Biochemist: The surface this antibody Fv covers is a mostly helical patch on an Immunity protein 30 domain-containing protein from Ralstonia.

The target is: MRWRLAYGMRVASIDKMASISKCGRNCKSLFDKTRTPFPASLRSNEMTTGNLEILLEKLRKAVTEEASVAAIDAALFSLSSYHSPQSIEVMLGLLDDSFDADEGMFSLIHAAEAFDDSVYVEHMLVALPSLKNKAPKWSSIIMMRAINNQTTRDALVKAVRAAGPEVKQAVMWLCEKINQRSVEFVSKTLPVMLAAK

The starting design is: VH: QVQLVQSGAEVKKPGASVKVSCKASGYTFTSFAMHWVRQAPGQGLEWMGYIYPLIDYTSYHQNFKDRVTMTRDTSISTAYMELSRLRSDDTAVYYCARLGLIDRKSYGLAIWGQGTTVTVSS VL: DIVMSQSPSSLSASVGDRVTITCKSSQSLDFFGDGKDLLAWYQQKPGKSPKLLIYWGTTLDSGVPDRFSGSGSGTDFTLTISSLQPEDFATYYCQQDLDGYTFGQGTKLEIK

Predicted structure:
């Protein structure tokens, strides 16, 4: 799958990683939320809660224990049928600057970005204060990707304006670091920084 | 051409305040943070903080946060640094500075004002 | 606060000498994970504003002579002047820009 593997390319720089297409939102990605017409979803309220945590634990182990792109992709595929926004914070929380294969990290990012913009940015912002400290590289990449896409950026501005002080501070710090790294982003980070004031 | 032009030298008594200005030209003033750095005679450079003019956001070094106020007037592209409750050891040259980003494709403090000497003596 | 320690505090050298100045940070400056460490070097001559030489640990600013170079990563950084010229008499500062923008204490380079 092209976008899951980022075409198998190793991206040489953080700027190039930020420019990799966010095609999953516009391409009606493999996380099709219209795929729940059968009876299992009607009785899944109790199973959804229990099954979701089992699948999330499978994902955590795929990243931390197996350290395998194939295991990450399989766990994410299983999670995709539930379309639970709670998964976003777990997916982003597993980002790890030391993970050997960037493809596995992009699998996490693409799965999170497959949600509608307002849902994605809300949960991304909740994760961000912790994530910027433990995975600064991937934190910068997800912020740059959100800022680089106009519809996602507009949703981000709205969510940041409503956010609490800790989130606003994290956003401001990351935008400053992005501006220090990628001068072409200055015109795009300014609306976000204004919202974080 | 990008320039930062600072206000003239000041002589102050202990306990007073000083407000140094930095007028920017040749770029969009509101788009870039303005940093303030000071240097006491015979001493090193000391970063004081910055202001981001568009959003009126300030970040101060903890050594100055109780006494420094950074402001701006966007209508005249001017940043200000005010230091209160002056002491003799606040005698220094005060610089404004900006990252060289779009103008020079430089990611350090590449653009500096000429400096403003502030002397605090009884 | 990130503490920046420069060594030596002062140095005397002759024209043509190779000069090295070191800078150590109290924590890693490798924020981006791509070798562009958040460390800059400045030159300052008496009565003048500082001049940026190097940013991202190793990248020469435009117009800086290629006898200047930056090396190191993480916590340990070095500024090198490969063949000292008379105009290189100055004080040199490292600066971290990860958390704040704090400077090292400076290294005064004097020509013998």
């Amino acid at each position: 799958m092209r976008w899951r593997l980022a075409y198998g390319m190793r991206v040489a720089s953080i700027d190039k990683m930020a420019s990799i297409s966010k095609c999953g939102r516009n391409c009606k990605s493999l996380f099709d939320k219209t795929r729940t017409p059968f009876p299992a979803s009607l009785r899944s309220n109790e199973m959804t809660t229990g099954n979701l945590e089992i699948l999330l634990e499978k994902l955590r182990k795929a990243v931390t224990e197996e350290a395998s792109v194939a295991a990450i992709d399989a766990a994410l595929f299983s999670l995709s049928s539930y379309h639970s926004p709670q998964s976003i914070e777990v997916m982003l929380g597993l980002l790890d600057d030391s993970f050997d294969a960037d493809e596995g990290m992009f699998s996490l990012i693409h799965a999170a970005e497959a949600f509608d913009d307002s849902v994605y940015v809300e949960h991304m912002l909740v994760a961000l204060p912790s994530l910027k400290n433990k995975a600064p590289k991937w934190s910068s990449i997800i912020m740059m990707r959100a800022i680089n896409n106009q519809t996602t950026r507009d949703a981000l501005v709205k969510a940041v304006r409503a956010a609490g002080p800790e989130v606003k501070q994290a956003v401001m710090w990351l935008c400053e670091k992005i501006n220090q790294r990628s001068v072409e982003f200055v015109s795009k980070t300014l609306p976000v920084m204004l919202a974080a004031k | 051409q990008v320039q930062l032009v600072q206000s003239g030298a000041e002589v102050k008594k202990p306990g007073a305040s000083v407000k140094v200005s930095c007028k920017a030209s040749g770029y969009t003033f509101t788009s870039f943070a303005m940093h303030w750095v000071r240097q006491a005679p015979g001493q090193g450079l000391e970063w004081m903080g910055y202001i981001y003019p568009l959003i009126d956001y300030t970040s101060y070094h903890q050594n100055f946060k109780d006494r420094v106020t950074m402001t701006r007037d966007t209508s005249i592209s001017t940043a200000y640094m005010e230091l209160s409750r002056l002491r003799s050891d606040d005698t220094a040259v005060y610089y404004c500075a900006r990252l060289g980003l779009i103008d020079r494709k430089s990611y350090g403090l590449a653009i500096w004002g000429q400096g403003t000497t502030v002397t605090v003596s009884s | 606060d990130i503490v920046m320690s420069q060594s030596p505090s002062s140095l005397s050298a002759s024209v043509g000498d190779r000069v090295t100045i070191t800078c150590k940070s109290s924590q890693s400056l490798d924020f981006f994970g791509d070798g562009k460490d958040l460390l800059a070097w400045y030159q300052q001559k008496p009565g003048k504003s500082p001049k940026l030489l190097i940013y991202w640990g190793t990248t020469l600013d435009s117009g800086v002579p290629d006898r200047f170079s930056g090396s190191g990563s993480g916590t340990d950084f070095t500024l090198t002047i490969s063949s000292l010229q008379p105009e290189d008499f100055a004080t040199y500062y490292c600066q971290q820009d990860l958390d704040g923008y704090t400077f090292g204490q400076g290294t005064k380079l004097e020509i013998k």

How do they meet?

Structural biologist: All structures and outcomes here are computed, with no binding measurements behind them. H: and L: mark the heavy and light chains, each numbered sequentially; target residues have no prefix. CDR-H2 covers hydrophobic M172, L190, M193 and L194, CDR-H3 reaches V183, and the light chain lies over W173, K177 and R181. Both chains hydrogen-bond to E176.

Biochemist: What does Y to R at position H:52 do?

Structural biologist: Predicted affinity is about the same. Arginine keeps tyrosine's contact with M193 and adds a salt bridge to E176. However, L:Y101 lets go of E176 and Q180, and H:I55 of M172, perhaps cancelling the gain.

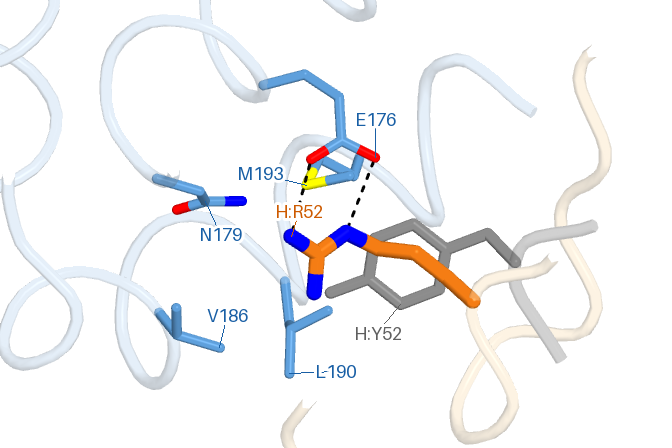
Y to R at position H:52 near E176 and M193, with the old side chain gray, the new orange and target residues blue. Throughout, dashed lines are the polar contacts of just the one model drawn; the text counts only contacts that most of the models share.

Biochemist: And L to V at position H:101, with D to Y at position L:34?

Structural biologist: This mutant ties with the start in silico. Valine loses leucine's marginal contacts, and tyrosine rests against R181 where aspartate forms a salt bridge. The pose shifts, with H:R104 engaging V183 and E184 while other contacts lapse. We keep the start.

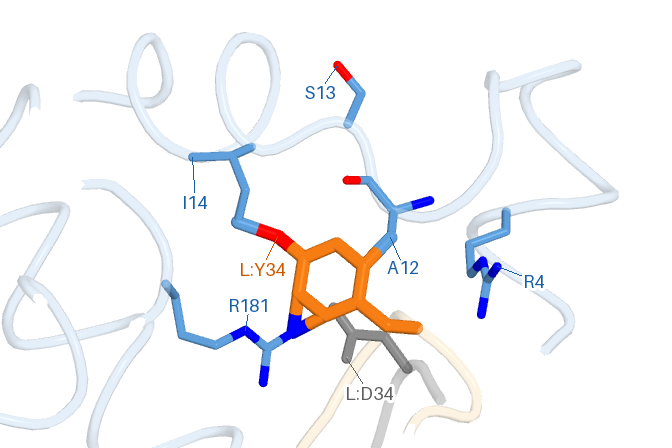
D to Y at position L:34, near I14 and R181.

Biochemist: What about Y to L at position H:57?

Structural biologist: The modelled interaction gets far weaker. This CDR-H2 tyrosine lies against M172, and branched leucine may replace a flat ring poorly, but the mutant has no reliable pose to inspect.

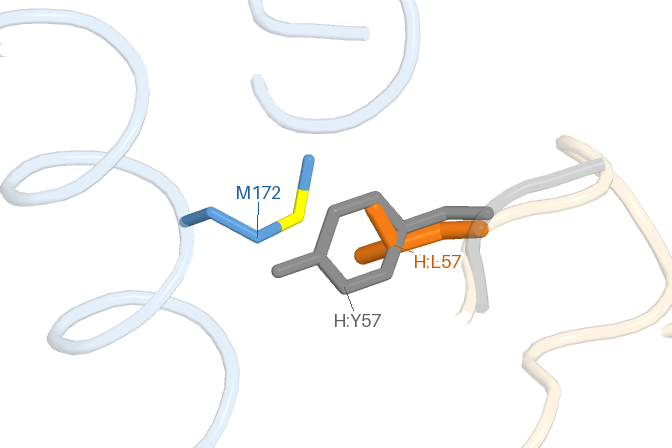
Y to L at position H:57, beside M172.

Biochemist: Suppose we pair L to F at position H:54 with Y to F at position H:57?

Structural biologist: Predicted affinity is far lower. The original residues cover L190 and M172, respectively, while the mutant cannot be placed with confidence. Added bulk, the missing hydroxyl or both could be responsible.

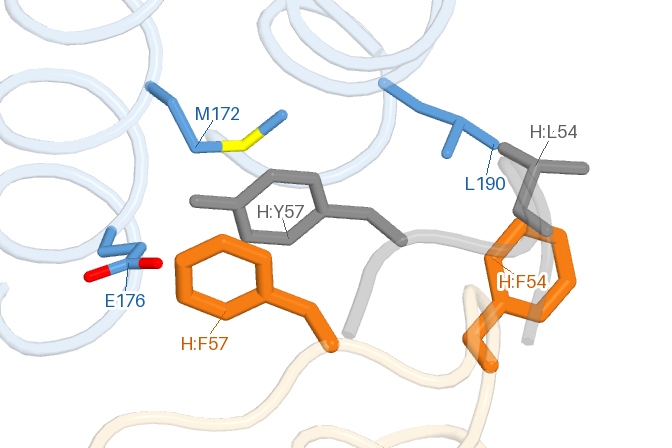
L to F at position H:54 and Y to F at position H:57, with M172, E176 and L190.

Biochemist: How does I to G at position H:55 fare?

Structural biologist: It is far inferior by the score. Isoleucine nestles among M172, M193, L194 and K197, with a backbone hydrogen bond to K197. Glycine probably empties that patch and loosens the loop, though its pose is uncertain.

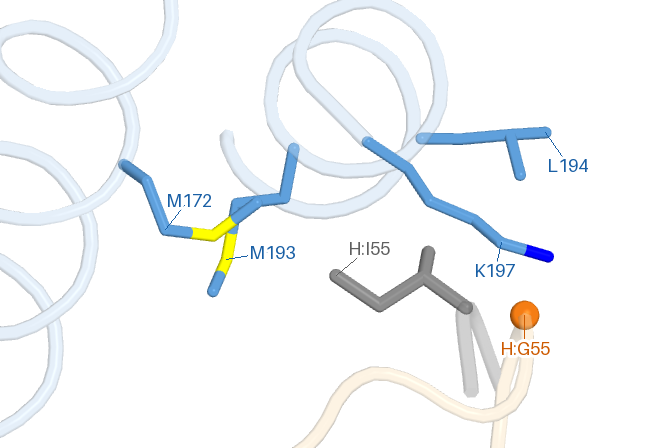
I to G at position H:55, laid onto the earlier pose, with M172, M193, L194 and K197.

Biochemist: What of L to F at both positions H:101 and L:98?

Structural biologist: The pair greatly outperforms the start in silico and becomes the best design so far. In CDR-H3, H:F101 settles against V183, which leucine only grazes. In CDR-L3, L:F98 keeps W173 and adds P136, though the backbone hydrogen bond to K177 goes. Larger rings plausibly cover these nonpolar surfaces better, but neither mutation can be credited alone.

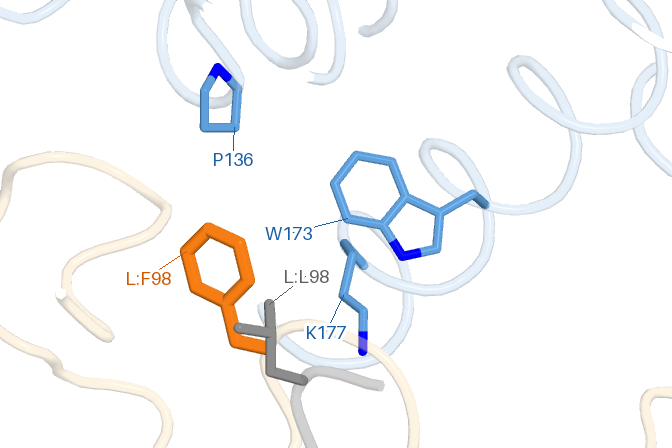
L to F at position L:98, with P136, W173 and K177.

Biochemist: On that background, what does Y to M at position H:50 give?

Structural biologist: A weaker modelled interaction. Methionine still touches E176, but the hydrogen bonds to it from this position and L:Y101 both disappear. The rigid ring may help organize that junction.

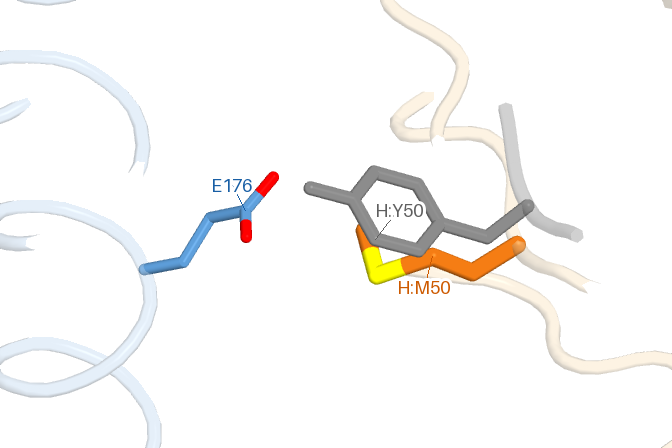
Y to M at position H:50, beside E176.

Biochemist: And Y to H at position H:57?

Structural biologist: It underperforms badly in silico. Histidine retains M172 and hydrogen-bonds to E176, while L:Y101 loses its own bond there. That exchange hardly explains so large a drop.

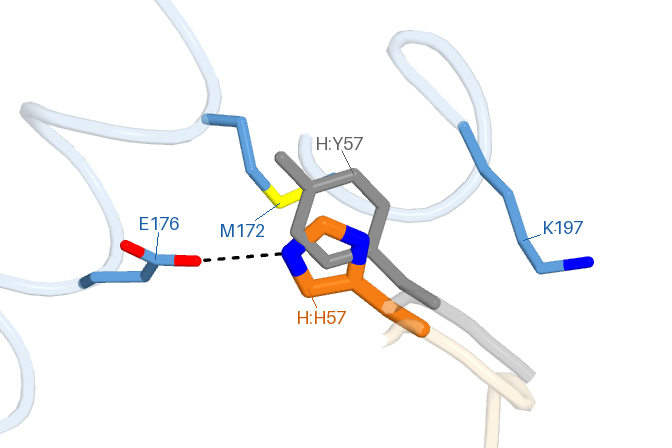
Y to H at position H:57, with M172, E176 and K197.

Biochemist: What happens with K to E at position L:36?

Structural biologist: Predicted affinity is much lower. This CDR-L1 lysine sits near the likewise positive R181, and glutamate makes a salt bridge instead. That looks favorable, so the contacts leave the result unexplained.

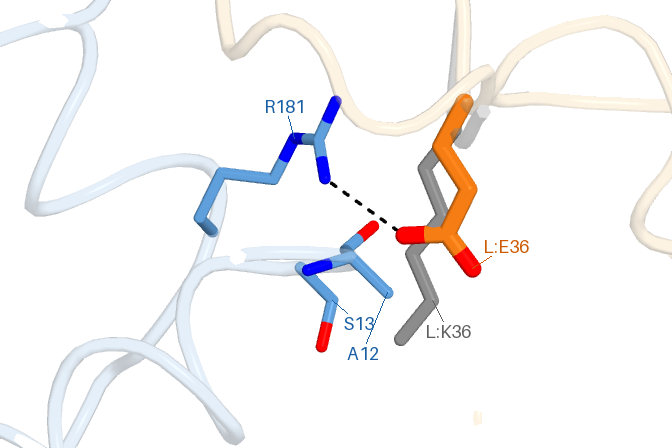
K to E at position L:36, with A12, S13 and R181.

Biochemist: How about A to Y at position H:33?

Structural biologist: It is superior by the score and is carried forward. Alanine in CDR-H1 makes no lasting contact, whereas tyrosine reaches E176 and hydrogen-bonds to N179, probably filling unused space. H:F101 also gains contact with N179, and L:F98 a backbone hydrogen bond to W173.

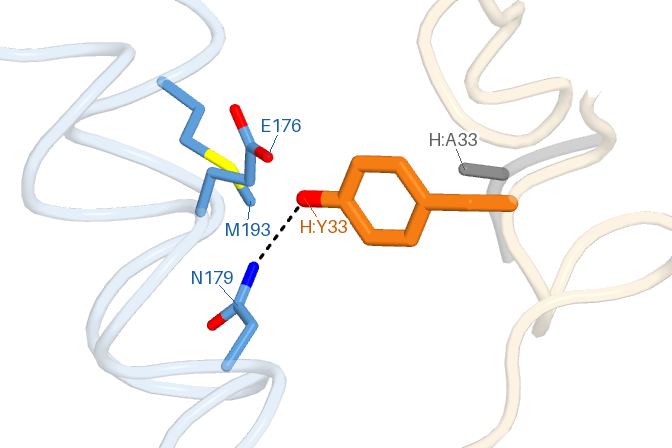
A to Y at position H:33, with E176, N179 and M193.

Biochemist: And Y to A at position H:52, together with D to S at position L:99?

Structural biologist: The modelled interaction gets weaker. Alanine gives up M193, and serine only brushes W173, which aspartate leans on. H:I55 also loses M193, and H:Y33 and H:F101 lose N179. Reduced packing is a likely cause, though this mutant cannot separate the two mutations.

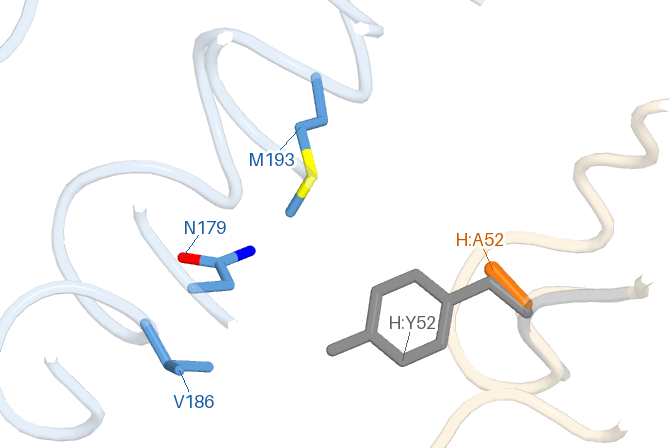
Y to A at position H:52, with N179, V186 and M193.

Biochemist: What comes of S to L at position H:106?

Structural biologist: Predicted affinity is higher, making this the best design so far. Serine has no stable contact; leucine lies against Q180 and V183, and its backbone hydrogen-bonds to that of Q180. H:R104 gains a backbone bond with V183 and a salt bridge to E184. This seating of CDR-H3 apparently outweighs losing the N179 contacts and H:Y107's packing against Q180.

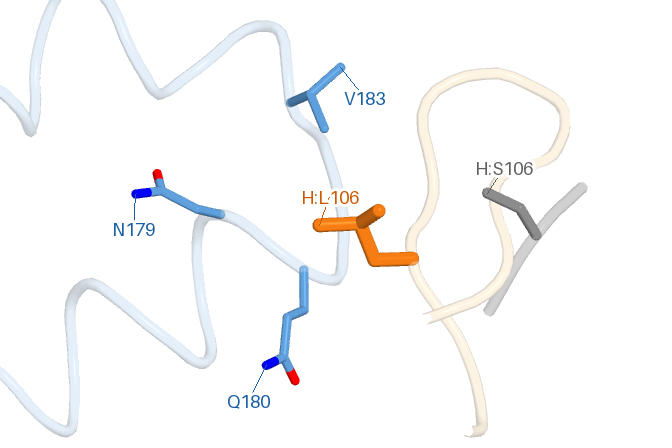
S to L at position H:106, the old binder laid onto the new pose, with N179, Q180 and V183.

Biochemist: What does K to E at position L:36 do in this setting?

Structural biologist: The modelled interaction barely changes, and lysine stays. Glutamate loses lysine's contact with R181, and L:F32 loses S140. The mutation's effect seems to depend on the surrounding design.

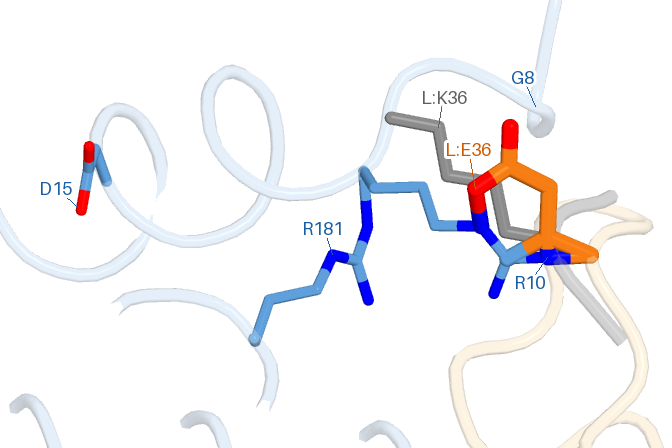
K to E at position L:36, with R10, D15 and R181.

Biochemist: And D to G at position L:99?

Structural biologist: It is about level by the score and is not kept. Aspartate's contact with W173 mostly vanishes, so it seems dispensable. That hints that alanine at H:52 drives the earlier pair's loss, although the background differs.

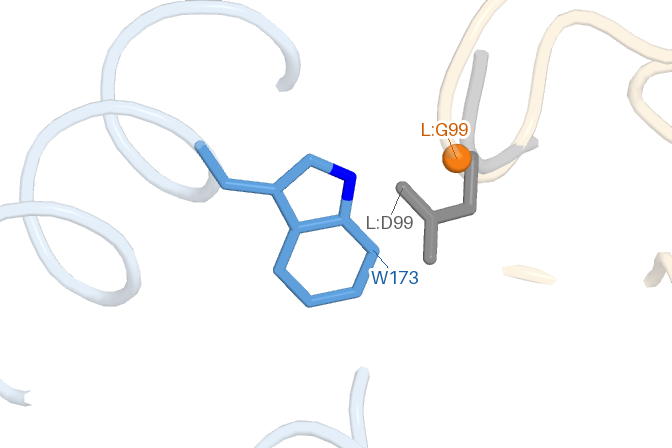
D to G at position L:99, beside W173.

Biochemist: What about Y to F at position H:50?

Structural biologist: Predicted affinity holds steady, and tyrosine remains. Phenylalanine lies against E176 without the hydrogen bond. Set beside methionine, this suggests the ring matters more than the hydroxyl.

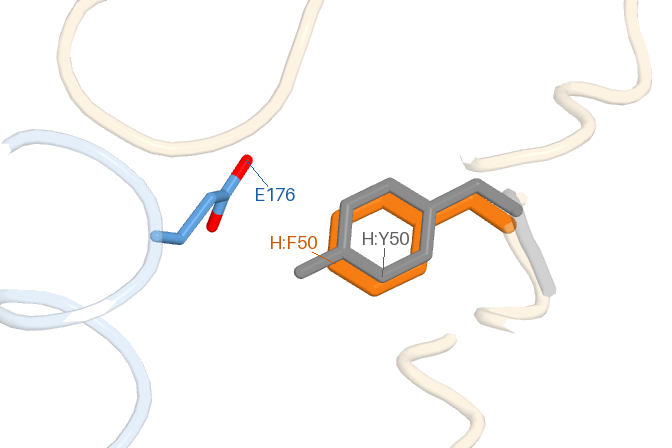
Y to F at position H:50, beside E176.

Biochemist: And Y to N at position H:33?

Structural biologist: It performs comparably in silico and is not adopted. Tyrosine, now without its N179 bond, rests on E176, which asparagine scarcely reaches. That packing appears to add little here.

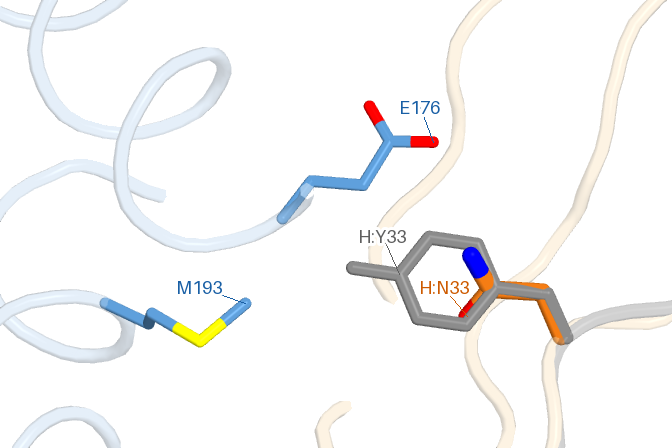
Y to N at position H:33, with E176 and M193.

Biochemist: Which design ranks highest overall?

Structural biologist: The one combining A to Y at position H:33, S to L at position H:106, and L to F at positions H:101 and L:98. Its predicted affinity is far higher than the start's, and its interface is confidently modelled.

Its sequence is: VH: QVQLVQSGAEVKKPGASVKVSCKASGYTFTSFYMHWVRQAPGQGLEWMGYIYPLIDYTSYHQNFKDRVTMTRDTSISTAYMELSRLRSDDTAVYYCARLGFIDRKLYGLAIWGQGTTVTVSS VL: DIVMSQSPSSLSASVGDRVTITCKSSQSLDFFGDGKDLLAWYQQKPGKSPKLLIYWGTTLDSGVPDRFSGSGSGTDFTLTISSLQPEDFATYYCQQDFDGYTFGQGTKLEIK

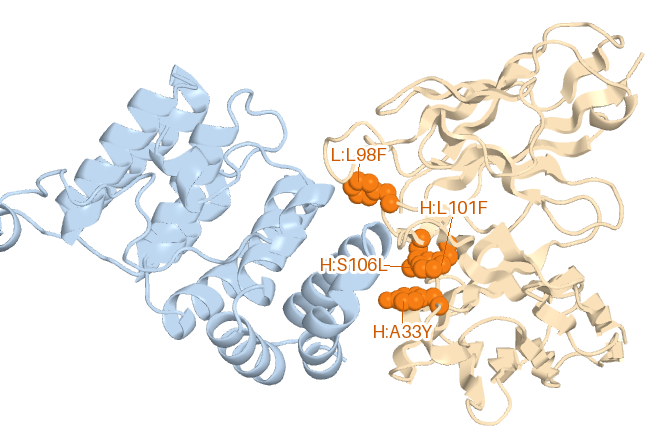
The whole final complex, target pale blue and binder pale orange, with side chains that differ from the start as orange spheres.

Biochemist: So what does this target want from a binder?

Structural biologist: The predictions favor substantial hydrophobic side chains: leucine at H:106 against Q180 and V183, and phenylalanines, assessed only together, at H:101 against V183 and L:98 against P136 and W173. In CDR-H2 they favor an aromatic ring at H:50 beside E176, isoleucine at H:55 over M193 and L194, tyrosine at H:57 on M172, and probably a large residue at H:52. Positions L:99 and, in the final background, H:33 appear more tolerant.

They argue against trimming CDR-H2 side chains or replacing H:Y57. They also caution against trusting a new salt bridge alone, since neither arginine at H:52 nor glutamate at L:36 raises predicted affinity.